Shaping a minibinder against a PemK/MazF family toxin

The starting design is a 73-residue helical minibinder that lays its opening loop and first helix against a type II toxin-antitoxin system PemK/MazF family toxin from Chloroflexota. All structures and binding changes here come from a model that scores predicted interfaces, and none is measured.

Target: MVTRNPRLTRGDVWWAELDPPVGRRPVILVSRQSGYRQRDLMLVVPTTRTFRRGAGQIVLGAEEGLRETCFANSETIATLAQSRLLNRAGALSAEKIAALDEALRYALDLD

Starting binder: MDDEDLDFIEAYLMLKNYKQMILAGKGQKNPKSRKENLREIERLLKRAEKVADSEDKEVLRKEAARFIRRFRS

A model of the two together, with the target as the first chain:
């Protein structure tokens, strides 16, 4: 294990380096909170720059410490080693975390 | 969801997840459709990992989006 960051919090937004073709972009941390201390591999939702009408995307921007608007689609959930995180941009509000949780439940069929 | 609006990276990540769902035996009951979908997903993923030209990316994005729409319907 190269590095572990004990200050990782679910709902935080971090810049990260994902494998090509995905590359560098903001990701939302979505693992169970206890997991960050227990294992290196985490679950994230990466962002993209394209808004999709009616997609249930979570919008990120200045409130999350980002200079440009970007969007998170829960269906793009991925695994990522903690060592791939670069720097923290900010965190989602409780309202946006709740919206993301609902989108994840739908995307993963957890009703 | 309009498949014409799907972002290239978004489509790529969705295809990776759909591949894992098929390999886990989920979402596909017909063995022939499972094989055909897996084959097409793998083809699209291989192309996505190699594409560099922006025009080729747009062509591939549209192909991936059309597949995703059919797969989800």
């Amino acid at each position: 294990m190269v590095t572990r960051n004990p200050r990782l919090t679910r709902g935080d937004v971090w810049w990260a380096e994902l494998d090509p073709p995905v590359g560098r972009r903001p990701v939302i941390l979505v693992s169970r909170q206890s997991g960050y201390r227990q294992r290196d591999l985490m679950l994230v939702v990466p962002t993209t720059r394209t808004f999709r009408r009616g997609a249930g995307q979570i919008v990120l921007g200045a409130e999350e410490g980002l200079r440009e608007t970007c969007f998170a689609n829960s269906e793009t959930i991925a695994t990522l080693a903690q060592s791939r995180l670069l720097n923290r941009a900010g965190a989602l509000s409780a309202e946006k975390i709740a919206a993301l949780d609902e989108a994840l439940r739908y995307a993963l069929d957890l009703d | 969801m309009d498949d014409e609006d799907l972002d290239f990276i978004e489509a790529y990540l969705m295809l990776k997840n759909y591949k894992q769902m098929i390999l886990a035996g989920k979402g596909q009951k017909n063995p022939k459709s499972r094989k055909e979908n897996l084959r097409e997903i793998e083809r699209l993923l291989k192309r996505a990992e190699k594409v560099a030209d922006s025009e080729d990316k747009e062509v591939l994005r549209k192909e991936a989006a059309r597949f995703i729409r059919r797969f989800r319907s």

The binder's opening loop runs past the target's Thr48, Thr50 and Arg52. Its first helix covers the target's Pro21, Val22, Pro46 and Thr76 and reaches Glu75, which also pairs with Arg72 from the binder's third helix. Each trial mutates the best binder so far, the incumbent.

What does D7L do in the opening loop? Result: the variant is predicted to bind far worse. Binder Asp7 rests against the target's Thr48 and Thr50 and hydrogen bonds to Thr50. Leucine's side chain cannot make that bond, which may be why the model finds no reliable placement.

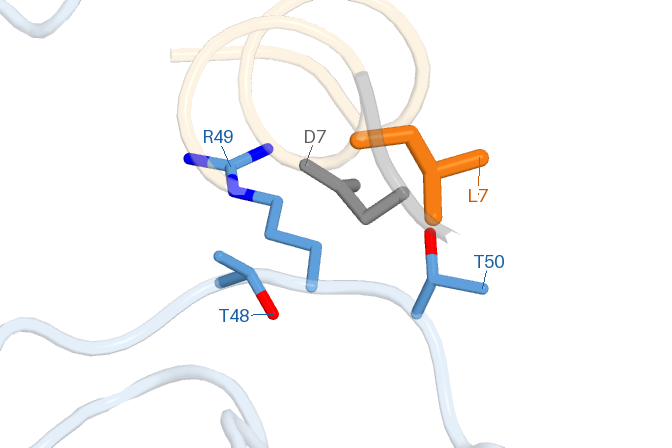
D7L laid onto the earlier pose near target Thr48, Arg49 and Thr50, with the old side chain gray, the new one orange and target residues blue. Each close-up shows one of several predicted models, with close polar atoms joined by dashes; a bond that most other predictions lack is treated as absent in the text.

How does L6F+M14R fare? Result: it is a poorer predicted binder. In the incumbent, Leu6 lies against target Arg52 and Met14 against target Glu75. An arginine near a glutamate looks attractive, but the variant's pose is uncertain, and neither mutation can be blamed alone.

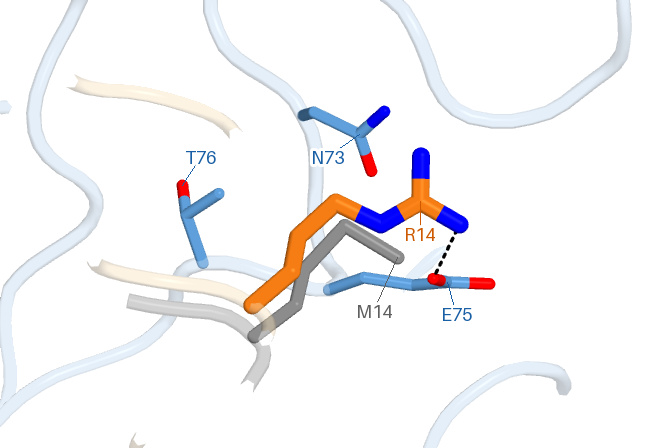
M14R with target Asn73, Glu75 and Thr76.

What about D3Y, near the start of the chain? Result: it is expected to be a stronger binder and becomes the incumbent. Neither aspartate nor tyrosine keeps steady contact with the target from this loop position, so the contacts do not explain the gain.

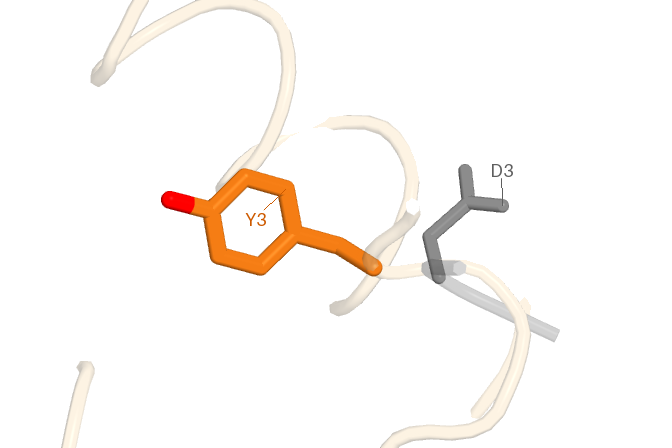
D3Y, with no target residue close enough to draw.

How does the loop take D7Y? Result: the design is far inferior by the score. Binder Asp7's hydrogen bond to target Thr50 gives way to a complex the model cannot place with confidence. Together with leucine, tyrosine suggests that a larger, uncharged side chain is a poor substitute for this compact carboxylate.

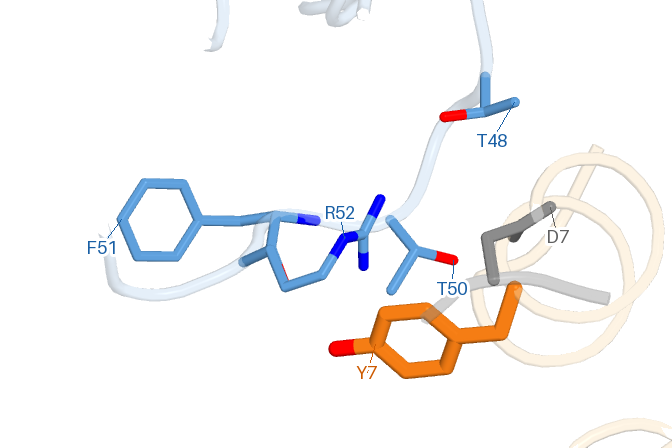
D7Y laid onto the earlier pose, beside target Thr48, Thr50, Phe51 and Arg52.

What happens with M1L+L13R? Result: the pair is predicted to bind much worse. Binder Met1 only grazes target Ala55, while Leu13 nestles against the target's Val22, Pro46 and Thr76. A charge in that largely nonpolar patch is the likelier problem, though the mutations come together and leave no dependable pose.

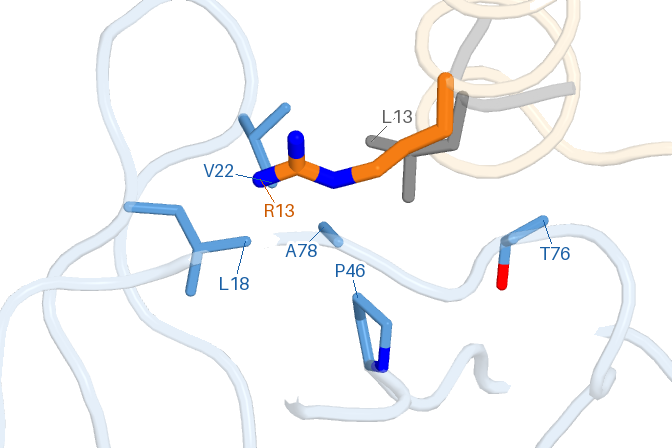
L13R among target Leu18, Val22, Pro46, Thr76 and Ala78.

And L13F, in the first helix? Result: it is expected to be a weaker binder. The ring keeps leucine's partners and also reaches the target's Leu18 and Ala78, while binder Phe8 replaces Ile9 against target Pro21. The extra bulk may nudge the helix out of its preferred seat, despite touching more of the target.

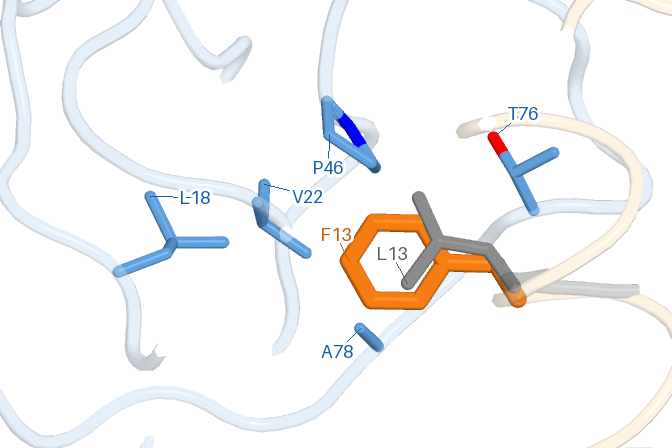
L13F with target Leu18, Val22, Pro46, Thr76 and Ala78.

What does L6M change? Result: predicted binding is about the same, and the incumbent stays. Methionine leans on target Arg52 as leucine does, and either seems a suitable nonpolar cover for arginine's long side chain. Binder Asp7 gains a hydrogen bond to the backbone of target Arg49, while Asp5 slips off Arg52.

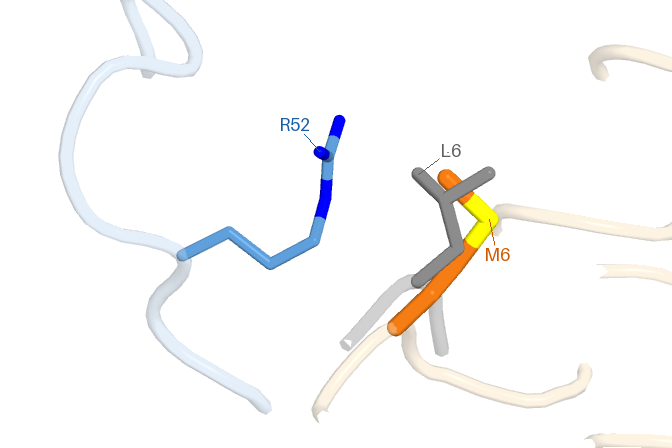
L6M beside target Arg52.

How does L6R compare? Result: it is a far poorer predicted binder. The new arginine still lies against target Arg52, but brings positive charge close to it, as binder Arg72 now does too. Repulsion is a plausible cost, and binder Asp5 also loses its contact with Arg52.

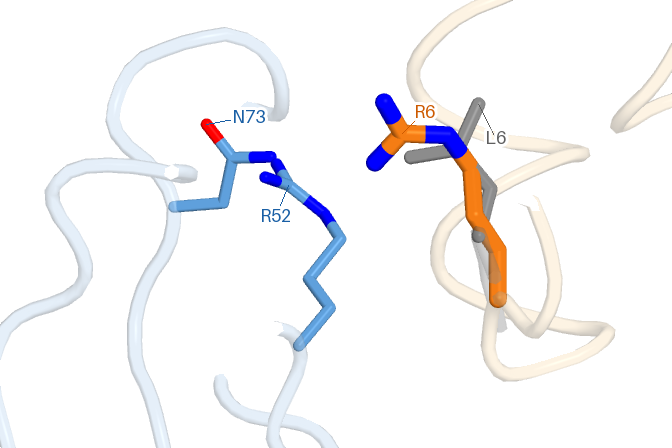
L6R with target Arg52 and Asn73.

What follows from E10Q in the first helix? Result: the variant is inferior by the score. Binder Glu10 forms a salt bridge with target Arg52 and a hydrogen bond with Asn73. Glutamine instead bonds to target Gln57 and touches Thr76. Binder Arg61 comes close to the like-charged Arg52, Asp7 loses its bond to target Thr50, and Ile9 leaves target Pro21. The negative charge appears to help hold this region in register.

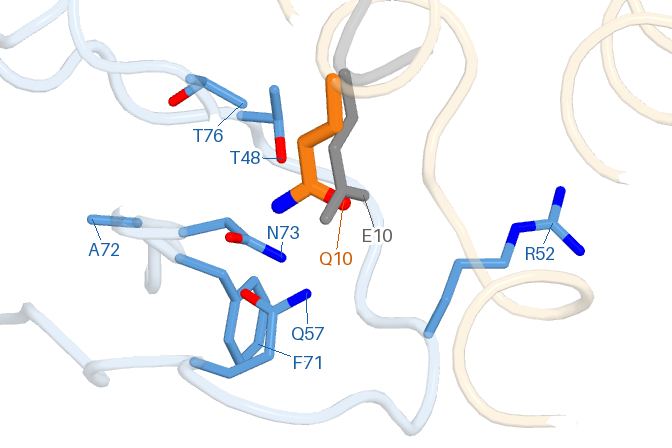
E10Q among target residues including Arg52, Gln57, Asn73 and Thr76.

Does L60A, in the third helix, make a difference? Result: it is predicted to bind worse. Neither side chain has a lasting contact with the target. Leucine may support the binder's own fold, but the interface offers no explanation.

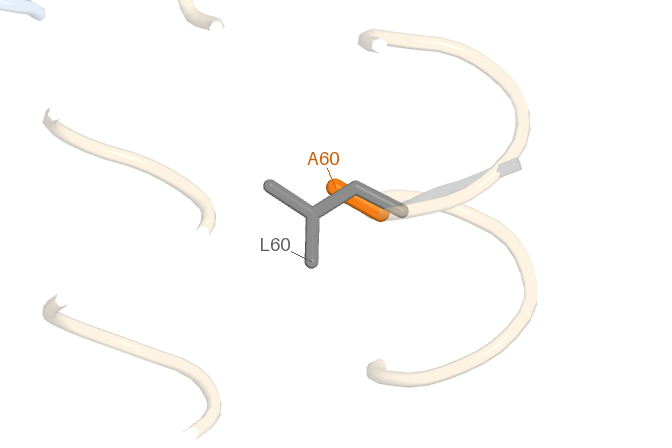
L60A, with no target residue near enough to show.

Where does L6Q leave the design? Result: it is expected to be a much weaker binder. Binder Leu6's contact with target Arg52 is replaced by an unreliable pose. Glutamine is uncharged, so repulsion cannot be the whole story here. With methionine tolerated and arginine not, the position seems to need nonpolar character.

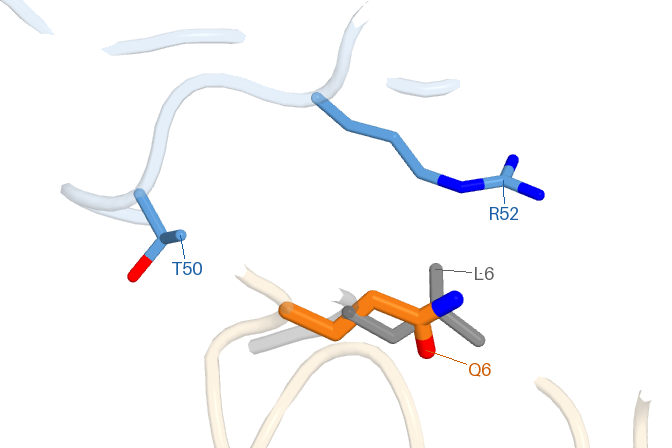
L6Q near target Thr50 and Arg52.

What comes of I9V+E10L? Result: the pair scores as far inferior, with no convincing pose. Valine shortens binder Ile9, which touches the target's Pro21, Val22, Arg25 and Thr48. Leucine removes Glu10's links to target Arg52 and Asn73. The loss agrees with E10Q, but valine's share is unknown.

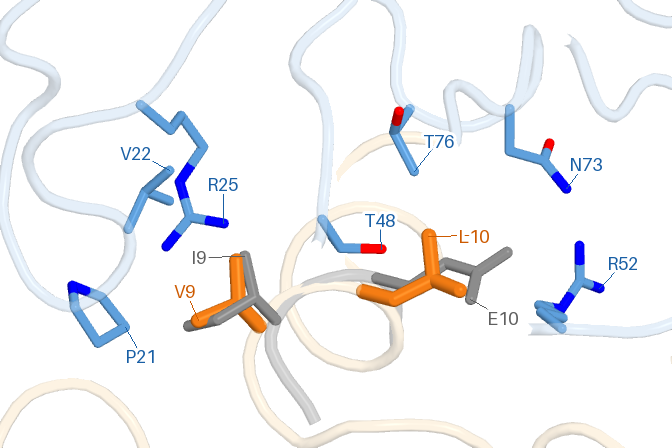
I9V+E10L with target residues including Pro21, Val22, Arg52 and Asn73.

What does K26L do in the loop after the first helix? Result: it is a better predicted binder and takes over as incumbent, keeping D3Y. Lysine has no steady target contact, whereas leucine brushes target Leu108. Binder Met21 now settles on Leu108 too, Met1 meets target Gly54, and Asn17 rests on target Glu75. Binder Asp7, Ile9 and Asn17 let go of the target's Thr48, Arg25 and Ile77 backbone, respectively. The gain may come from a small shift toward a new nonpolar contact.

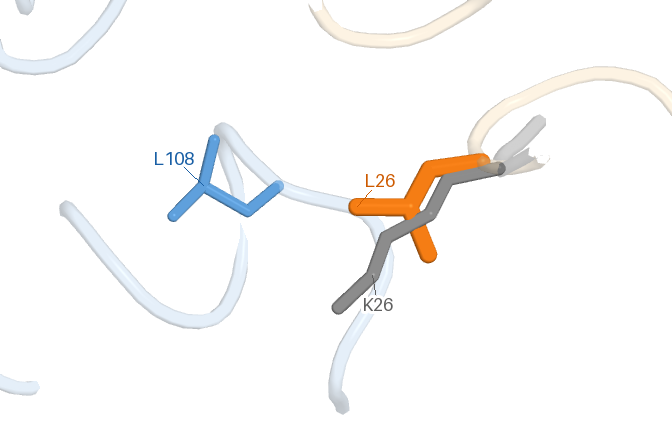
K26L near target Leu108, with the old binder laid onto the new pose.

How does the helix respond to L13A? Result: the design is predicted to bind far worse. Alanine keeps only target Thr76, losing Val22 and Pro46. The contacts just gained by binder Met1, Asn17 and Met21 vanish, although Asn17 regains its bond to the backbone of target Ile77. Alanine seems too small for this patch and phenylalanine too large.

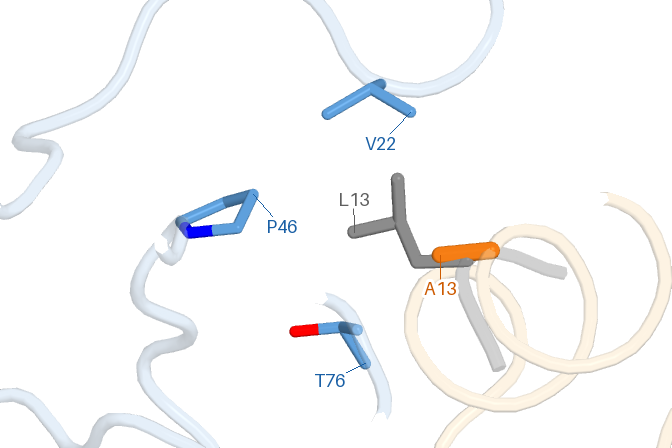
L13A with target Val22, Pro46 and Thr76.

What about D5G in the opening loop? Result: the score is essentially level, so the incumbent is retained. Aspartate and glycine both merely skim the target's Thr50 and Arg52, and binder Met1 loses target Gly54. Unlike Asp7, this aspartate's side chain appears to contribute little.

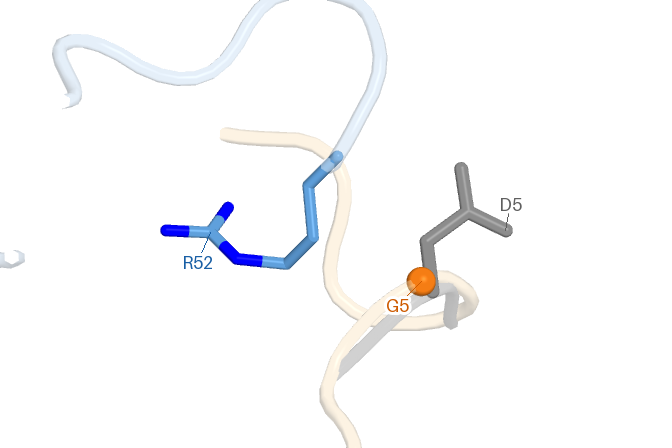
D5G beside target Arg52.

How does N17S+R72M perform? Result: it is a much poorer predicted binder. Serine keeps Asn17's hydrogen bond to the backbone of target Glu75 but loses the packing, and methionine reduces Arg72's salt bridge with Glu75 to a faint touch. Binder Met14 gains target Thr76, while Asp7 stops packing against target Thr50. Both mutations loosen the hold on Glu75, a likely cause that cannot be divided between them.

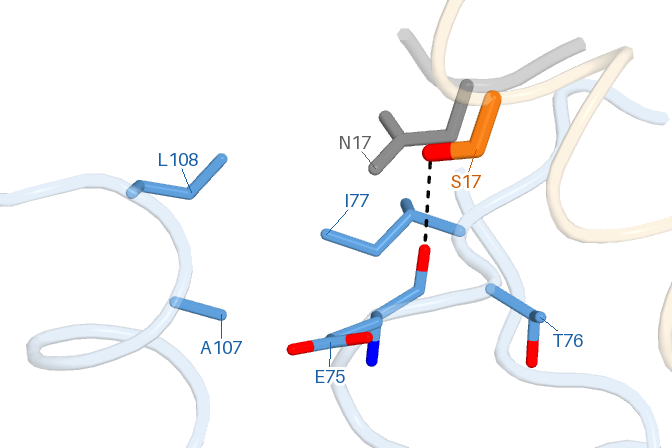
N17S with target Glu75, Thr76, Ile77, Ala107 and Leu108.

What does M1Q+D2N do at the chain's tip? Result: it is superior by the score and becomes the incumbent. Binder Met1 sits on the target's Gly54 and Ala55, whereas glutamine only brushes these and Arg52. Asp2's glancing contact with target Arg52 becomes a hydrogen bond from Asn2's backbone. The tip may settle more favorably, but neither mutation is tested alone.

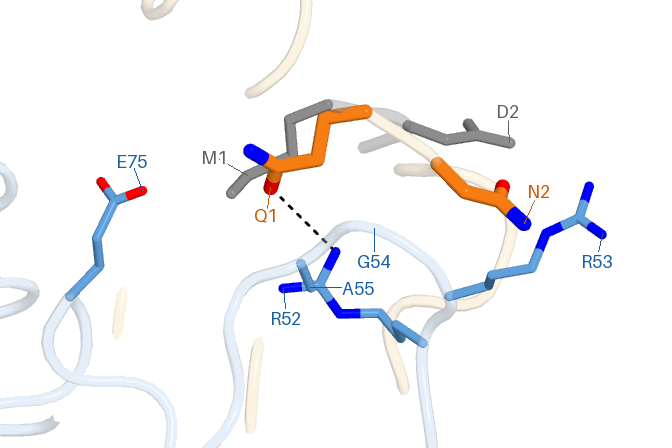
M1Q+D2N with target Arg52, Arg53, Gly54, Ala55 and Glu75.

And D7Q+N17I? Result: the variant is expected to be a far weaker binder, with an uncertain pose. The mutations replace Asp7, which hydrogen bonds to target Thr50, and Asn17, which bonds to the backbone of target Glu75. Glutamine is longer and uncharged, and isoleucine's side chain cannot hydrogen bond. Either could be responsible.

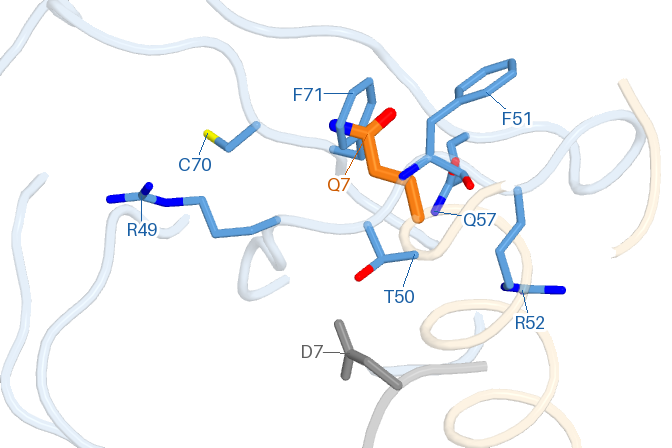
D7Q laid onto the earlier pose, among target residues including Arg49, Thr50, Phe51 and Arg52.

The best design overall carries M1Q+D2N+D3Y+K26L. It is predicted to bind far better than the start, with a confidently modelled interface.

Final binder: QNYEDLDFIEAYLMLKNYKQMILAGLGQKNPKSRKENLREIERLLKRAEKVADSEDKEVLRKEAARFIRRFRS

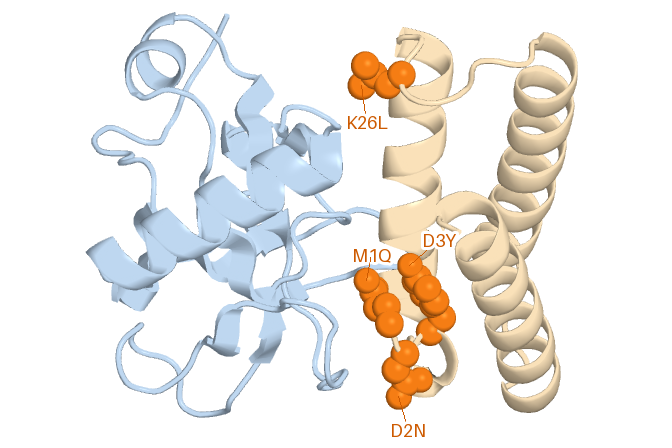
The whole final complex, with the target pale blue, the binder pale orange and side chains that differ from the start as orange spheres.

The predictions favor keeping the center of the interface intact. The target's Val22, Pro46 and Thr76 want a medium-sized nonpolar side chain, leucine, at binder position 13, with the binder's Phe8, Ile9 and Tyr12 covering neighboring target Pro21. Target Thr50 is best served by binder Asp7. Target Arg52 favors a negative charge at position 10 and leucine or methionine at position 6. Around target Glu75, the favored design keeps binder Met14, the hydrogen bonds of Asn17 and Tyr18, and the salt bridge from Arg72, though none is tested singly.

The predicted gains lie at the edges: leucine at binder position 26 near target Leu108, tyrosine at position 3, and glutamine and asparagine together at the tip. The predictions argue against polar or positive side chains at position 6, replacing Asp7, neutralizing Glu10, shrinking or enlarging Leu13, and trimming Leu60, even though it makes no steady contact with the target.